Client: The target is a carrier domain-containing protein from Micromonosporaceae.

Target sequence: MSIEVSHVLQVVLDAWERTLGIEGIHRDDNFFELGGDSITAIRMVPLISDATGADLGPMAVFDYPTPQGMAEGVVSLLESE

Starting antibody Fv, with heavy (HC) and light (LC) chains each numbered sequentially: VH: EVQLVESGGGLVQPGGSLRLSCAASGFTFSSDSMHWVRQAPGKGLEWVASISGSGSSTSYADSVKGRFTISADTSKNTAYLQMNSLRAEDTAVYYCARLAITEVGGTAQLNMYWGQGTLVTVSS VL: DIQMTQSPSSLSASVGDRVTITCRASQSISEFLAWYQQKPGKAPKLLIYSASNLQSGVPSRFSGSRSGTDFTLTISSLQPEDFATYYCQQLYEKPLTFGQGTKVEIK

In silico complex, binder last:
Amino acid sequence: MSIEVSHVLQVVLDAWERTLGIEGIHRDDNFFELGGDSITAIRMVPLISDATGADLGPMAVFDYPTPQGMAEGVVSLLESE
Amino acid sequence: EVQLVESGGGLVQPGGSLRLSCAASGFTFSSDSMHWVRQAPGKGLEWVASISGSGSSTSYADSVKGRFTISADTSKNTAYLQMNSLRAEDTAVYYCARLAITEVGGTAQLNMYWGQGTLVTVSS
Amino acid sequence: DIQMTQSPSSLSASVGDRVTITCRASQSISEFLAWYQQKPGKAPKLLIYSASNLQSGVPSRFSGSRSGTDFTLTISSLQPEDFATYYCQQLYEKPLTFGQGTKVEIK
């Protein structure tokens, strides 16, 4: 099955918007510059893992602090299985 | 080596204002949040306010909403608590704290690191 | 807001006793609970993070456990330096609320 980064990106953007309580997040926005913190970062990861099936670690937002970077990371994990 | 040094405490009359500072070193504000926690004499701990490392997200306890404002100056690595319309029940030691996250064994760990506190006394 | 109900509010114990302090969260907080020790005039000192993990440098007589929304701090054999006040704090969502504290006193 082909996994498109653009599809995963929409899932990531939705999770970020719900977690941060804001709209209009761009794919290159930084999670922490948008007002994210350690609490919101940890709580967001299960939202993305559940929606995509990727096994993201609890520190994923620190590894991938932009929606585009996170989407690429998710696709990479899914394709390596 | 992380250090948090509070300053700005003192004696103030009811209705007055005071600004507390928390100078941080040994870490960068951008990913950690800064918090104020207070303890009235002989009483328990009460969380007061927090600000995200970027300064763009703030939160307050109901007991201080509308009277206290948390802010940060990332260029000085310093958080502030502006306290207005002070009341006798605001008398407390005010602790600055950093909430940080680390990973051990695949598990996220949220740790709060505390300063030594600064005393605010609100009295006629 | 998440309320943390801590019990007992105080207890008297002797050196060598096993001491148990509990906190109950008003809703699920997962494992995001810390236990602190505080002595007069000092900032709180972290003992247990993530409900059950011992902080570096804390004696192994301290342990934490979780059952659902019930959290327990246990001191297996109380030492003279353990007479202090203990607090739990939830770190799940703001406001990051504390239990009201448990004062452990010499019997």
């Amino acid at each position: 099955m082909s996994i498109e980064v653009s599809h995963v990106l929409q899932v990531v953007l939705d999770a970020w918007e719900r977690t941060l309580g804001i709209e209009g997040i761009h794919r290159d926005d930084n999670f922490f510059e948008l007002g994210g913190d350690s609490i919101t970062a940890i709580r967001m990861v299960p939202l993305i893992s559940d929606a995509t099936g990727a096994d993201l670690g609890p520190m994923a937002v620190f590894d991938y602090p932009t929606p585009q970077g996170m989407a690429e990371g998710v696709v990479s994990l899914l394709e390596s299985e | 080596e992380v250090q948090l040094v509070e300053s700005g405490g003192g004696l103030v009359q009811p209705g007055g204002s005071l600004r507390l500072s928390c100078a941080a070193s040994g870490f960068t504000f951008s990913s950690d949040s800064m918090h104020w926690v207070r303890q009235a004499p002989g009483k328990g701990l009460e969380w007061v306010a927090s600000i995200s490392g970027s300064g763009s997200s703030t939160s307050y306890a109901d007991s201080v909403k509308g009277r206290f404002t948390i802010s940060a100056d990332t260029s000085k690595n310093t958080a502030y608590l502006q306290m207005n319309s002070l009341r006798a029940e605001d008398t407390a030691v005010y602790y600055c704290a950093r909430l940080a996250i680390t990973e051990v064994g695949g598990t996220a760990q949220l740790n709060m690191y505390w300063g030594q506190g600064t005393l605010v006394t609100v009295s006629s | 807001d998440i309320q943390m109900t801590q019990s007992p509010s105080s207890l008297s114990a002797s050196v060598g006793d096993r001491v148990t302090i509990t906190c109950r969260a008003s809703q699920s907080i997962s494992e995001f609970l810390a236990w602190y020790q505080q002595k007069p005039g000092k900032a709180p000192k972290l003992l247990i993070y993530s409900a059950s993990n011992l902080q570096s440098g804390v004696p192994s007589r301290f342990s934490g456990s979780r059952s659902g929304t019930d959290f327990t701090l246990t001191i297996s054999s109380l030492q003279p330096e353990d007479f202090a006040t203990y607090y739990c704090q939830q770190l799940y969502e703001k406001p990051l609320t504390f239990g009201q504290g448990t004062k452990v006193e010499i019997k």

Consultant: All structures and binding effects here come from computation, not measurement.

Client: Take serine in place of LC Tyr92. Is predicted binding stronger or weaker than for the starting design, our template?

Consultant: Neither; about equal. Tyr92 rests against target Arg43 and hydrogen-bonds to it through its backbone. Serine only grazes Arg43 and Ile39, so the tyrosine's contacts seem dispensable. The template stays.

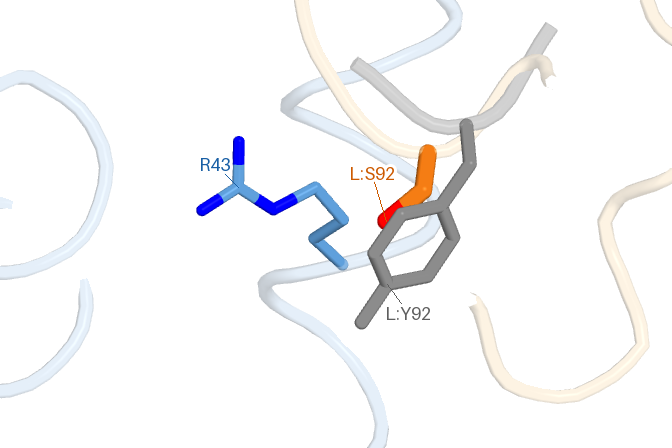
Serine in place of LC Tyr92 near target Arg43, with the old side chain gray, the new one orange and target residues blue. Each close-up shows one of several predicted models, with close polar atoms joined by dashes; the text goes by what most predictions agree on, which may be fewer bonds.

Client: With phenylalanine in place of LC Leu96, is the variant predicted to bind less well than the template?

Consultant: Yes, less well. Leucine packs against target Ile39, while the phenylalanine variant cannot be placed reliably on the target. A rigid ring may be too bulky here.

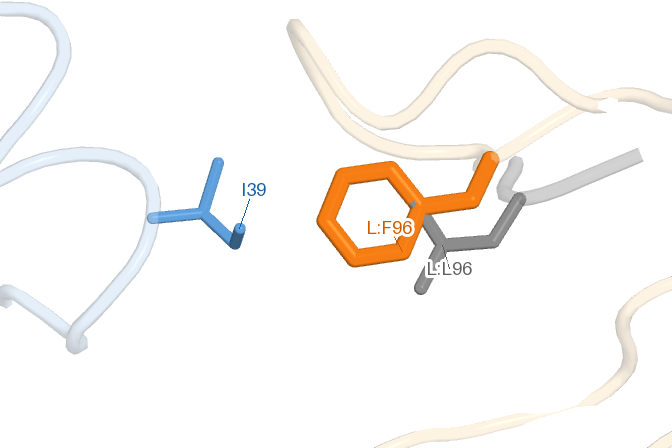
Phenylalanine in place of LC Leu96, with target Ile39.

Client: Where does valine in place of HC Ile101 stand in predicted binding?

Consultant: Level with the template, which we keep. Valine meets the same target residues as isoleucine: Ser38, Ile42, Met59 and Phe62. This mostly hydrophobic patch apparently accepts the shorter side chain. The backbone of HC Ser31 also gains a hydrogen bond to Ser38, without evident benefit.

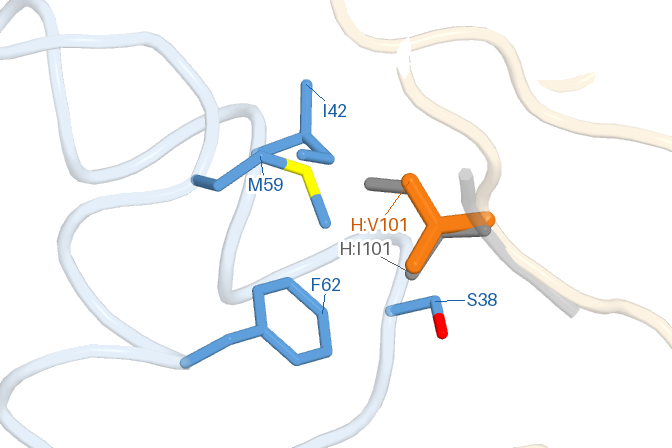
Valine in place of HC Ile101, with target Ser38, Ile42, Met59 and Phe62.

Client: Consider arginine in place of HC Ser30, methionine for HC Ser54, threonine for HC Ser57 and glutamine for LC Tyr92. Does that weaken or strengthen the modelled association?

Consultant: It weakens it. Met54 lies against target Phe32 and Glu33 but lacks serine's hydrogen bond to the Phe32 backbone. Arg30 loses a faint touch on Phe32, and Gln92 only skims Arg43 and Ile39. Thr57 adds a hydrogen bond to the backbone of target Gly35. No single replacement can be blamed.

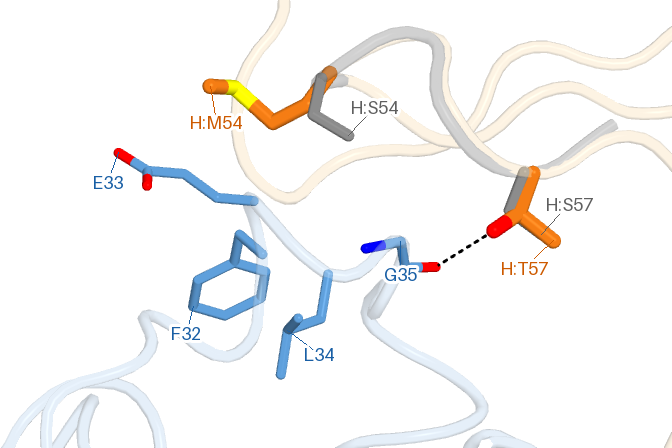
Methionine and threonine in place of HC Ser54 and Ser57, with target Phe32, Glu33, Leu34 and Gly35.

Client: Is the predicted binder poorer with arginine in place of HC Ser57, glutamine for HC Leu110, arginine for LC Phe32 and phenylalanine for LC Tyr92?

Consultant: Yes, far poorer, and no dependable pose emerges. In the template, Ser57 sits against target Gly35 and Tyr92 against Arg43, while Leu110 and LC Phe32 both cover Ile42. Putting polar groups around that hydrophobic residue is a plausible cause, though a long arginine might also crowd Gly35.

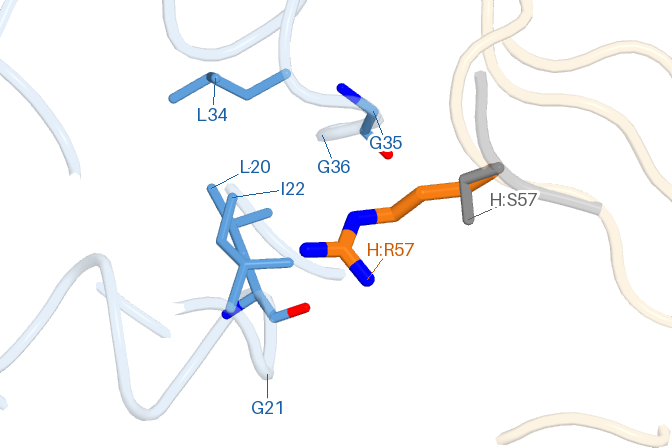
Arginine in place of HC Ser57, laid onto the template's pose, near target Leu34, Gly35 and Gly36.

Client: Now aspartate in place of HC Ser30, lysine for HC Ser54, phenylalanine for HC Gly106 and glutamate for LC Tyr92. Is predicted binding stronger or weaker?

Consultant: About equal, so none is carried forward. Lys54 trades the hydrogen bond to target Phe32 for packing and a salt bridge with Glu33. Asp30 and Phe106 remain marginal, near target Phe32 and Pro58 respectively. Glu92 only brushes Arg43 and Ile39, and HC Glu103 leaves Pro58. Gains and losses may cancel, or all be small.

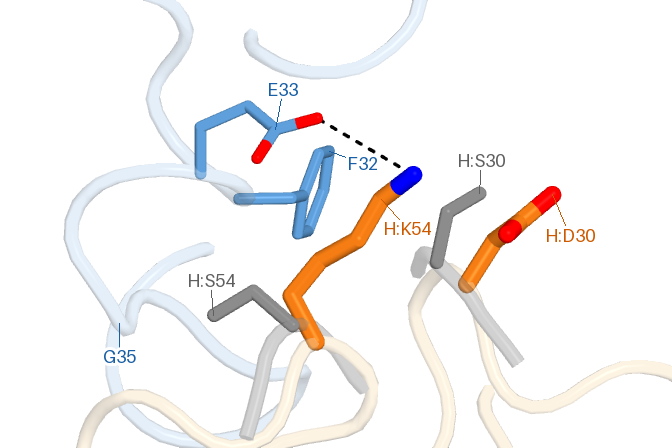
Lysine and aspartate in place of HC Ser54 and Ser30, with target Phe32, Glu33 and Gly35.

Client: With proline in place of LC Glu93, is the variant expected to bind less well?

Consultant: Yes, less well. Glutamate forms a salt bridge with target Arg43, and the proline variant has no trustworthy pose. Proline removes the charge and constrains the loop's backbone, and either could be responsible.

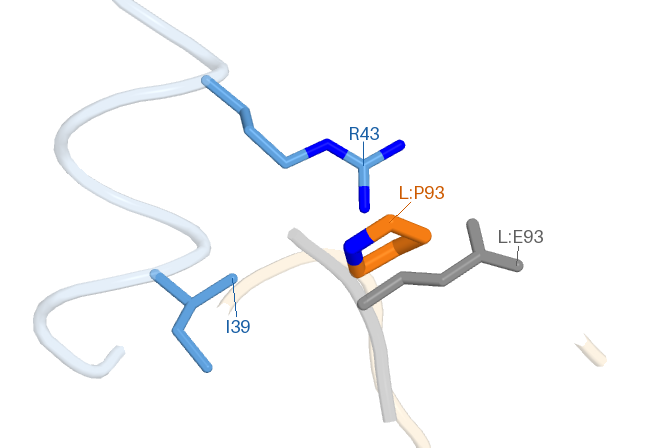
Proline in place of LC Glu93, laid onto the template's pose, with target Ile39 and Arg43.

Client: Where do the predictions put aspartate in place of HC Ser30 on its own?

Consultant: Level with the template, which stands. Serine hardly reaches target Phe32, and aspartate makes no lasting contact. At the edge of the interface, there seems little to lose.

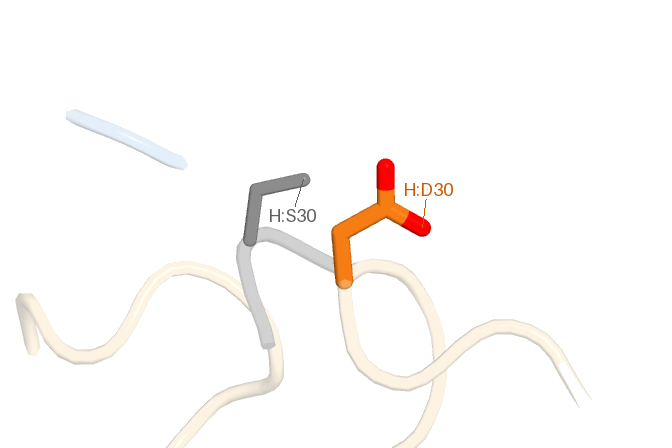
Aspartate in place of HC Ser30, with no target residue close enough to be drawn.

Client: Does isoleucine in place of LC Leu96 weaken or strengthen the computed association?

Consultant: It does neither, so leucine stays. Both side chains pack on target Ile39, although LC Tyr92 loses its backbone hydrogen bond to Arg43. Taken with the phenylalanine result, this suggests a space suited to a medium-sized aliphatic group.

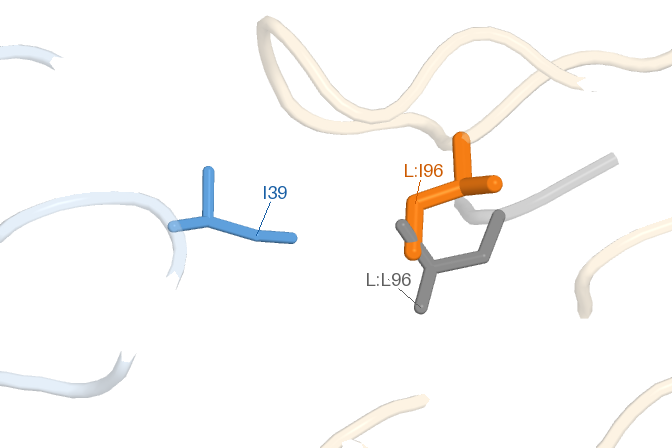
Isoleucine in place of LC Leu96, with target Ile39.

Client: Does arginine in place of LC Tyr92 make a poorer binder in the predictions?

Consultant: No, an equivalent one, and the template is unchanged. Arginine still lies against target Arg43, but loses the hydrogen bond and brings like charges together. Meanwhile the HC Ser31 backbone gains hydrogen bonding to target Ser38. That may compensate, or position 92 may simply be tolerant, as serine suggests.

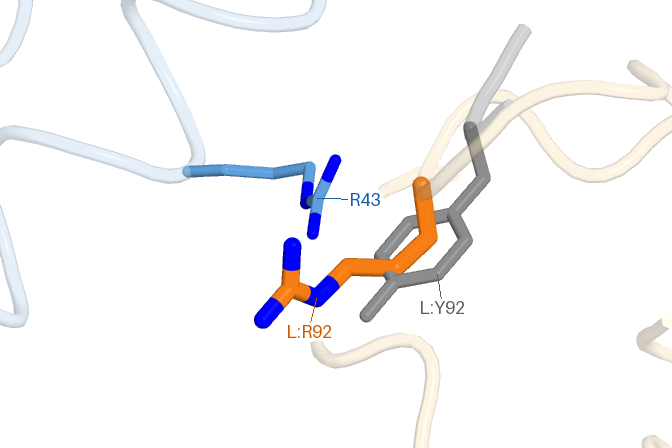
Arginine in place of LC Tyr92, with target Arg43.

Client: And arginine in place of HC Leu110: stronger or weaker predicted binding?

Consultant: Much weaker. Leucine packs on target Ile42, and with arginine the complex has no reliable arrangement. A long, charged side chain probably fits badly against this hydrophobic surface. Here one replacement is enough to do the damage.

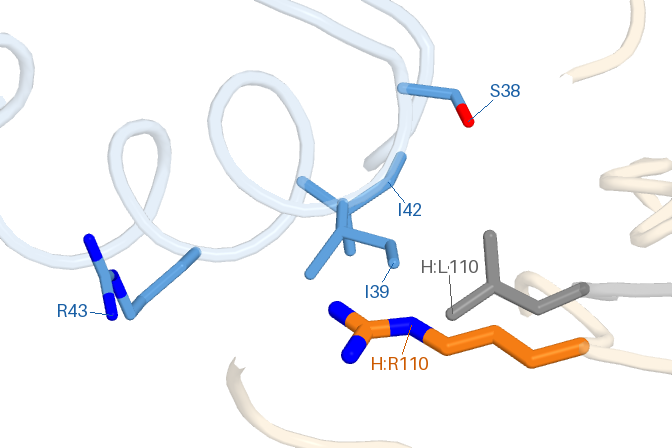
Arginine in place of HC Leu110, with target Ser38, Ile39, Ile42 and Arg43.

Client: Is a variant with arginine in place of HC Ser54 predicted to bind less well?

Consultant: No, just as well, and we keep serine. Like lysine, arginine lies along target Phe32 and Glu33 and forms a salt bridge with Glu33, giving up the hydrogen bond to the Phe32 backbone. It looks like an even exchange.

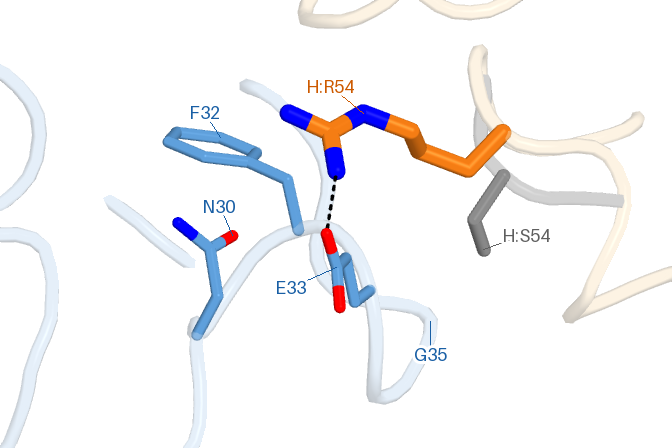
Arginine in place of HC Ser54, with target Asn30, Phe32, Glu33 and Gly35.

Client: Where does tyrosine in place of LC Lys94 stand in predicted binding?

Consultant: Ahead, and it becomes the template. Lysine forms a salt bridge with target Asp37. Tyrosine hydrogen-bonds to Asp37 instead and packs against both it and Ile39. Keeping a polar partner for the aspartate while covering a hydrophobic neighbor probably explains the gain, which comes even though LC Tyr92 loses its hydrogen bond to Arg43.

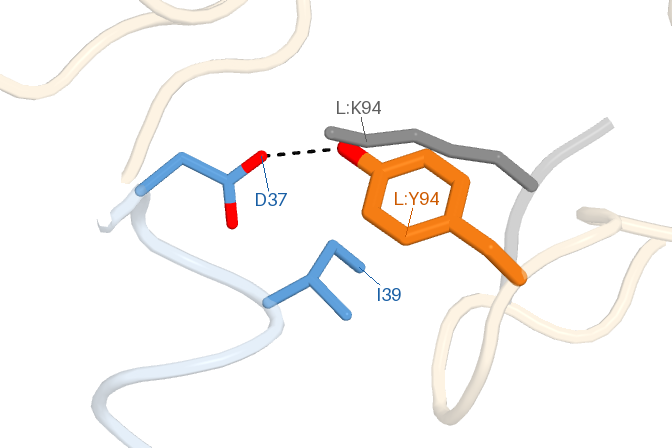
Tyrosine in place of LC Lys94, with target Asp37 and Ile39.

Client: Take arginine in place of HC Ser57, aspartate for HC Ala108, phenylalanine for HC Leu110 and proline for LC Phe32. Does that weaken or strengthen the modelled association?

Consultant: It weakens it greatly, leaving no credible pose. In the template, Ser57 meets target Gly35, Ala108 meets Pro58, Leu110 meets Ser38 and Ile42, and LC Phe32 meets Ile42. Added charge, added bulk or the lost LC ring could each contribute. Arg57 appears in both heavily weakened combinations but never alone, so its role is uncertain.

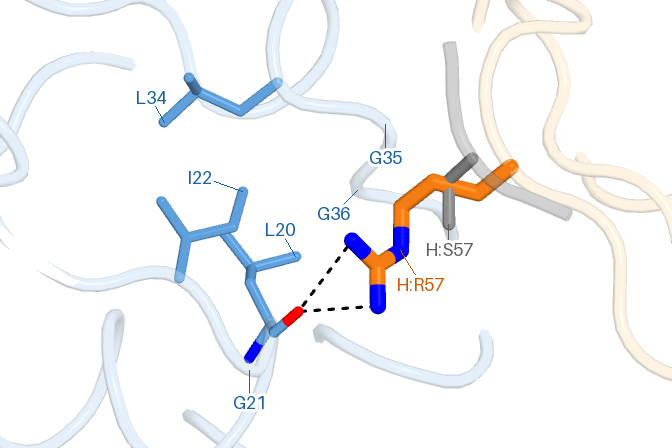
Arginine in place of HC Ser57, near target Leu34, Gly35 and Gly36.

Client: Is the predicted binder poorer with leucine in place of HC Ile101?

Consultant: No, it is better, and becomes the template alongside LC Tyr94. Isoleucine now contacts target Ser38, Met59 and Phe62. Leucine keeps these, reaches Ile42 and hydrogen-bonds to Ser38 through its backbone. Isoleucine and valine both branch next to the backbone, so leucine's more distant branch may fit this patch better.

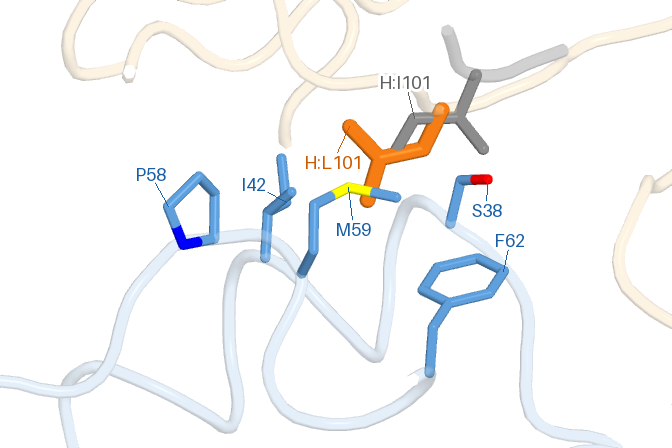
Leucine in place of HC Ile101, with target Ser38, Ile42, Pro58, Met59 and Phe62.

Client: What about leucine in place of HC Thr28, glycine for HC Ser31, isoleucine for HC Val104 and tyrosine for LC Phe32? Is predicted binding stronger or weaker?

Consultant: Stronger, and all are carried forward. Ser31 packs on target Phe32 and Phe62, whereas Gly31 hydrogen-bonds through its backbone to Ser38, and neighboring HC Ser30 settles against Phe32. LC Tyr32 preserves the packing on Ile42. Positions 28 and 104 have no steady contact before or after. Glycine may let the loop approach more closely, but it is not isolated, and similar Ser38 bonds appear in variants that gain nothing.

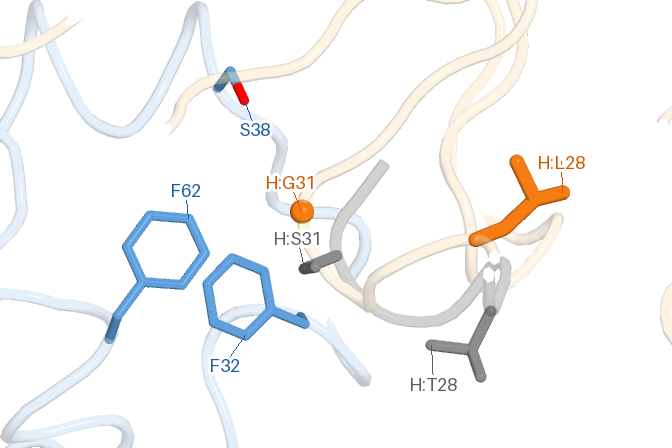
Glycine and leucine in place of HC Ser31 and Thr28, with target Phe32, Ser38 and Phe62.

Client: Which design is best overall?

Consultant: That last variant, predicted to bind far better than the start, with a confidently modelled interface. It carries HC Leu28, Gly31, Leu101 and Ile104, and LC Tyr32 and Tyr94.

Final sequence: VH: EVQLVESGGGLVQPGGSLRLSCAASGFLFSGDSMHWVRQAPGKGLEWVASISGSGSSTSYADSVKGRFTISADTSKNTAYLQMNSLRAEDTAVYYCARLALTEIGGTAQLNMYWGQGTLVTVSS VL: DIQMTQSPSSLSASVGDRVTITCRASQSISEYLAWYQQKPGKAPKLLIYSASNLQSGVPSRFSGSRSGTDFTLTISSLQPEDFATYYCQQLYEYPLTFGQGTKVEIK

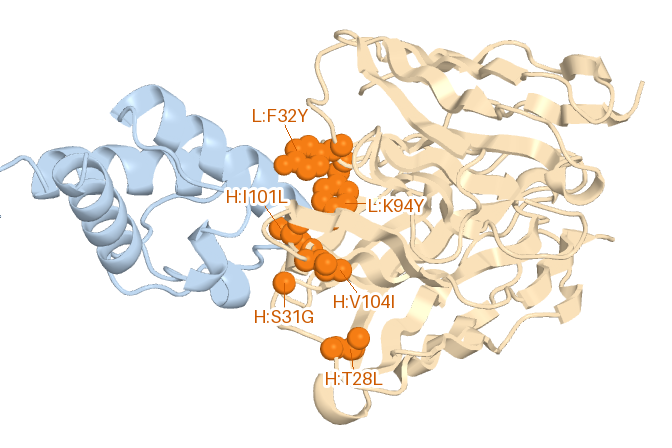
The whole final complex, with the target pale blue, the binder pale orange and side chains that differ from the start as orange spheres.

Client: What does this target want from a binder?

Consultant: The predictions favor well-fitted hydrophobic contacts with polar partners beside them. HC 101 does best as leucine, which in the final design covers target Pro58, Met59 and Phe62. Target Ile39 is served by HC Leu99, leucine or isoleucine at LC 96, and LC Tyr94, which also hydrogen-bonds to Asp37. An aromatic ring at LC 32 covers Ile42, and LC Glu93 pairs with Arg43.

The HC serines at 52, 54, 56 and 57 line the target's Phe32 to Gly35 stretch, and Gly31 bonds to Ser38, although their individual worth is unsettled. LC 92 and HC 30 look tolerant, and a new salt bridge from HC 54 brings no predicted gain.

The predictions argue against phenylalanine at LC 96, proline at LC 93 and arginine at HC 110. Leucine is the safest choice at HC 110, even though it makes no direct contact in the final model. Changing it together with LC 32 and HC 57 is also strongly disfavored in both combinations tried.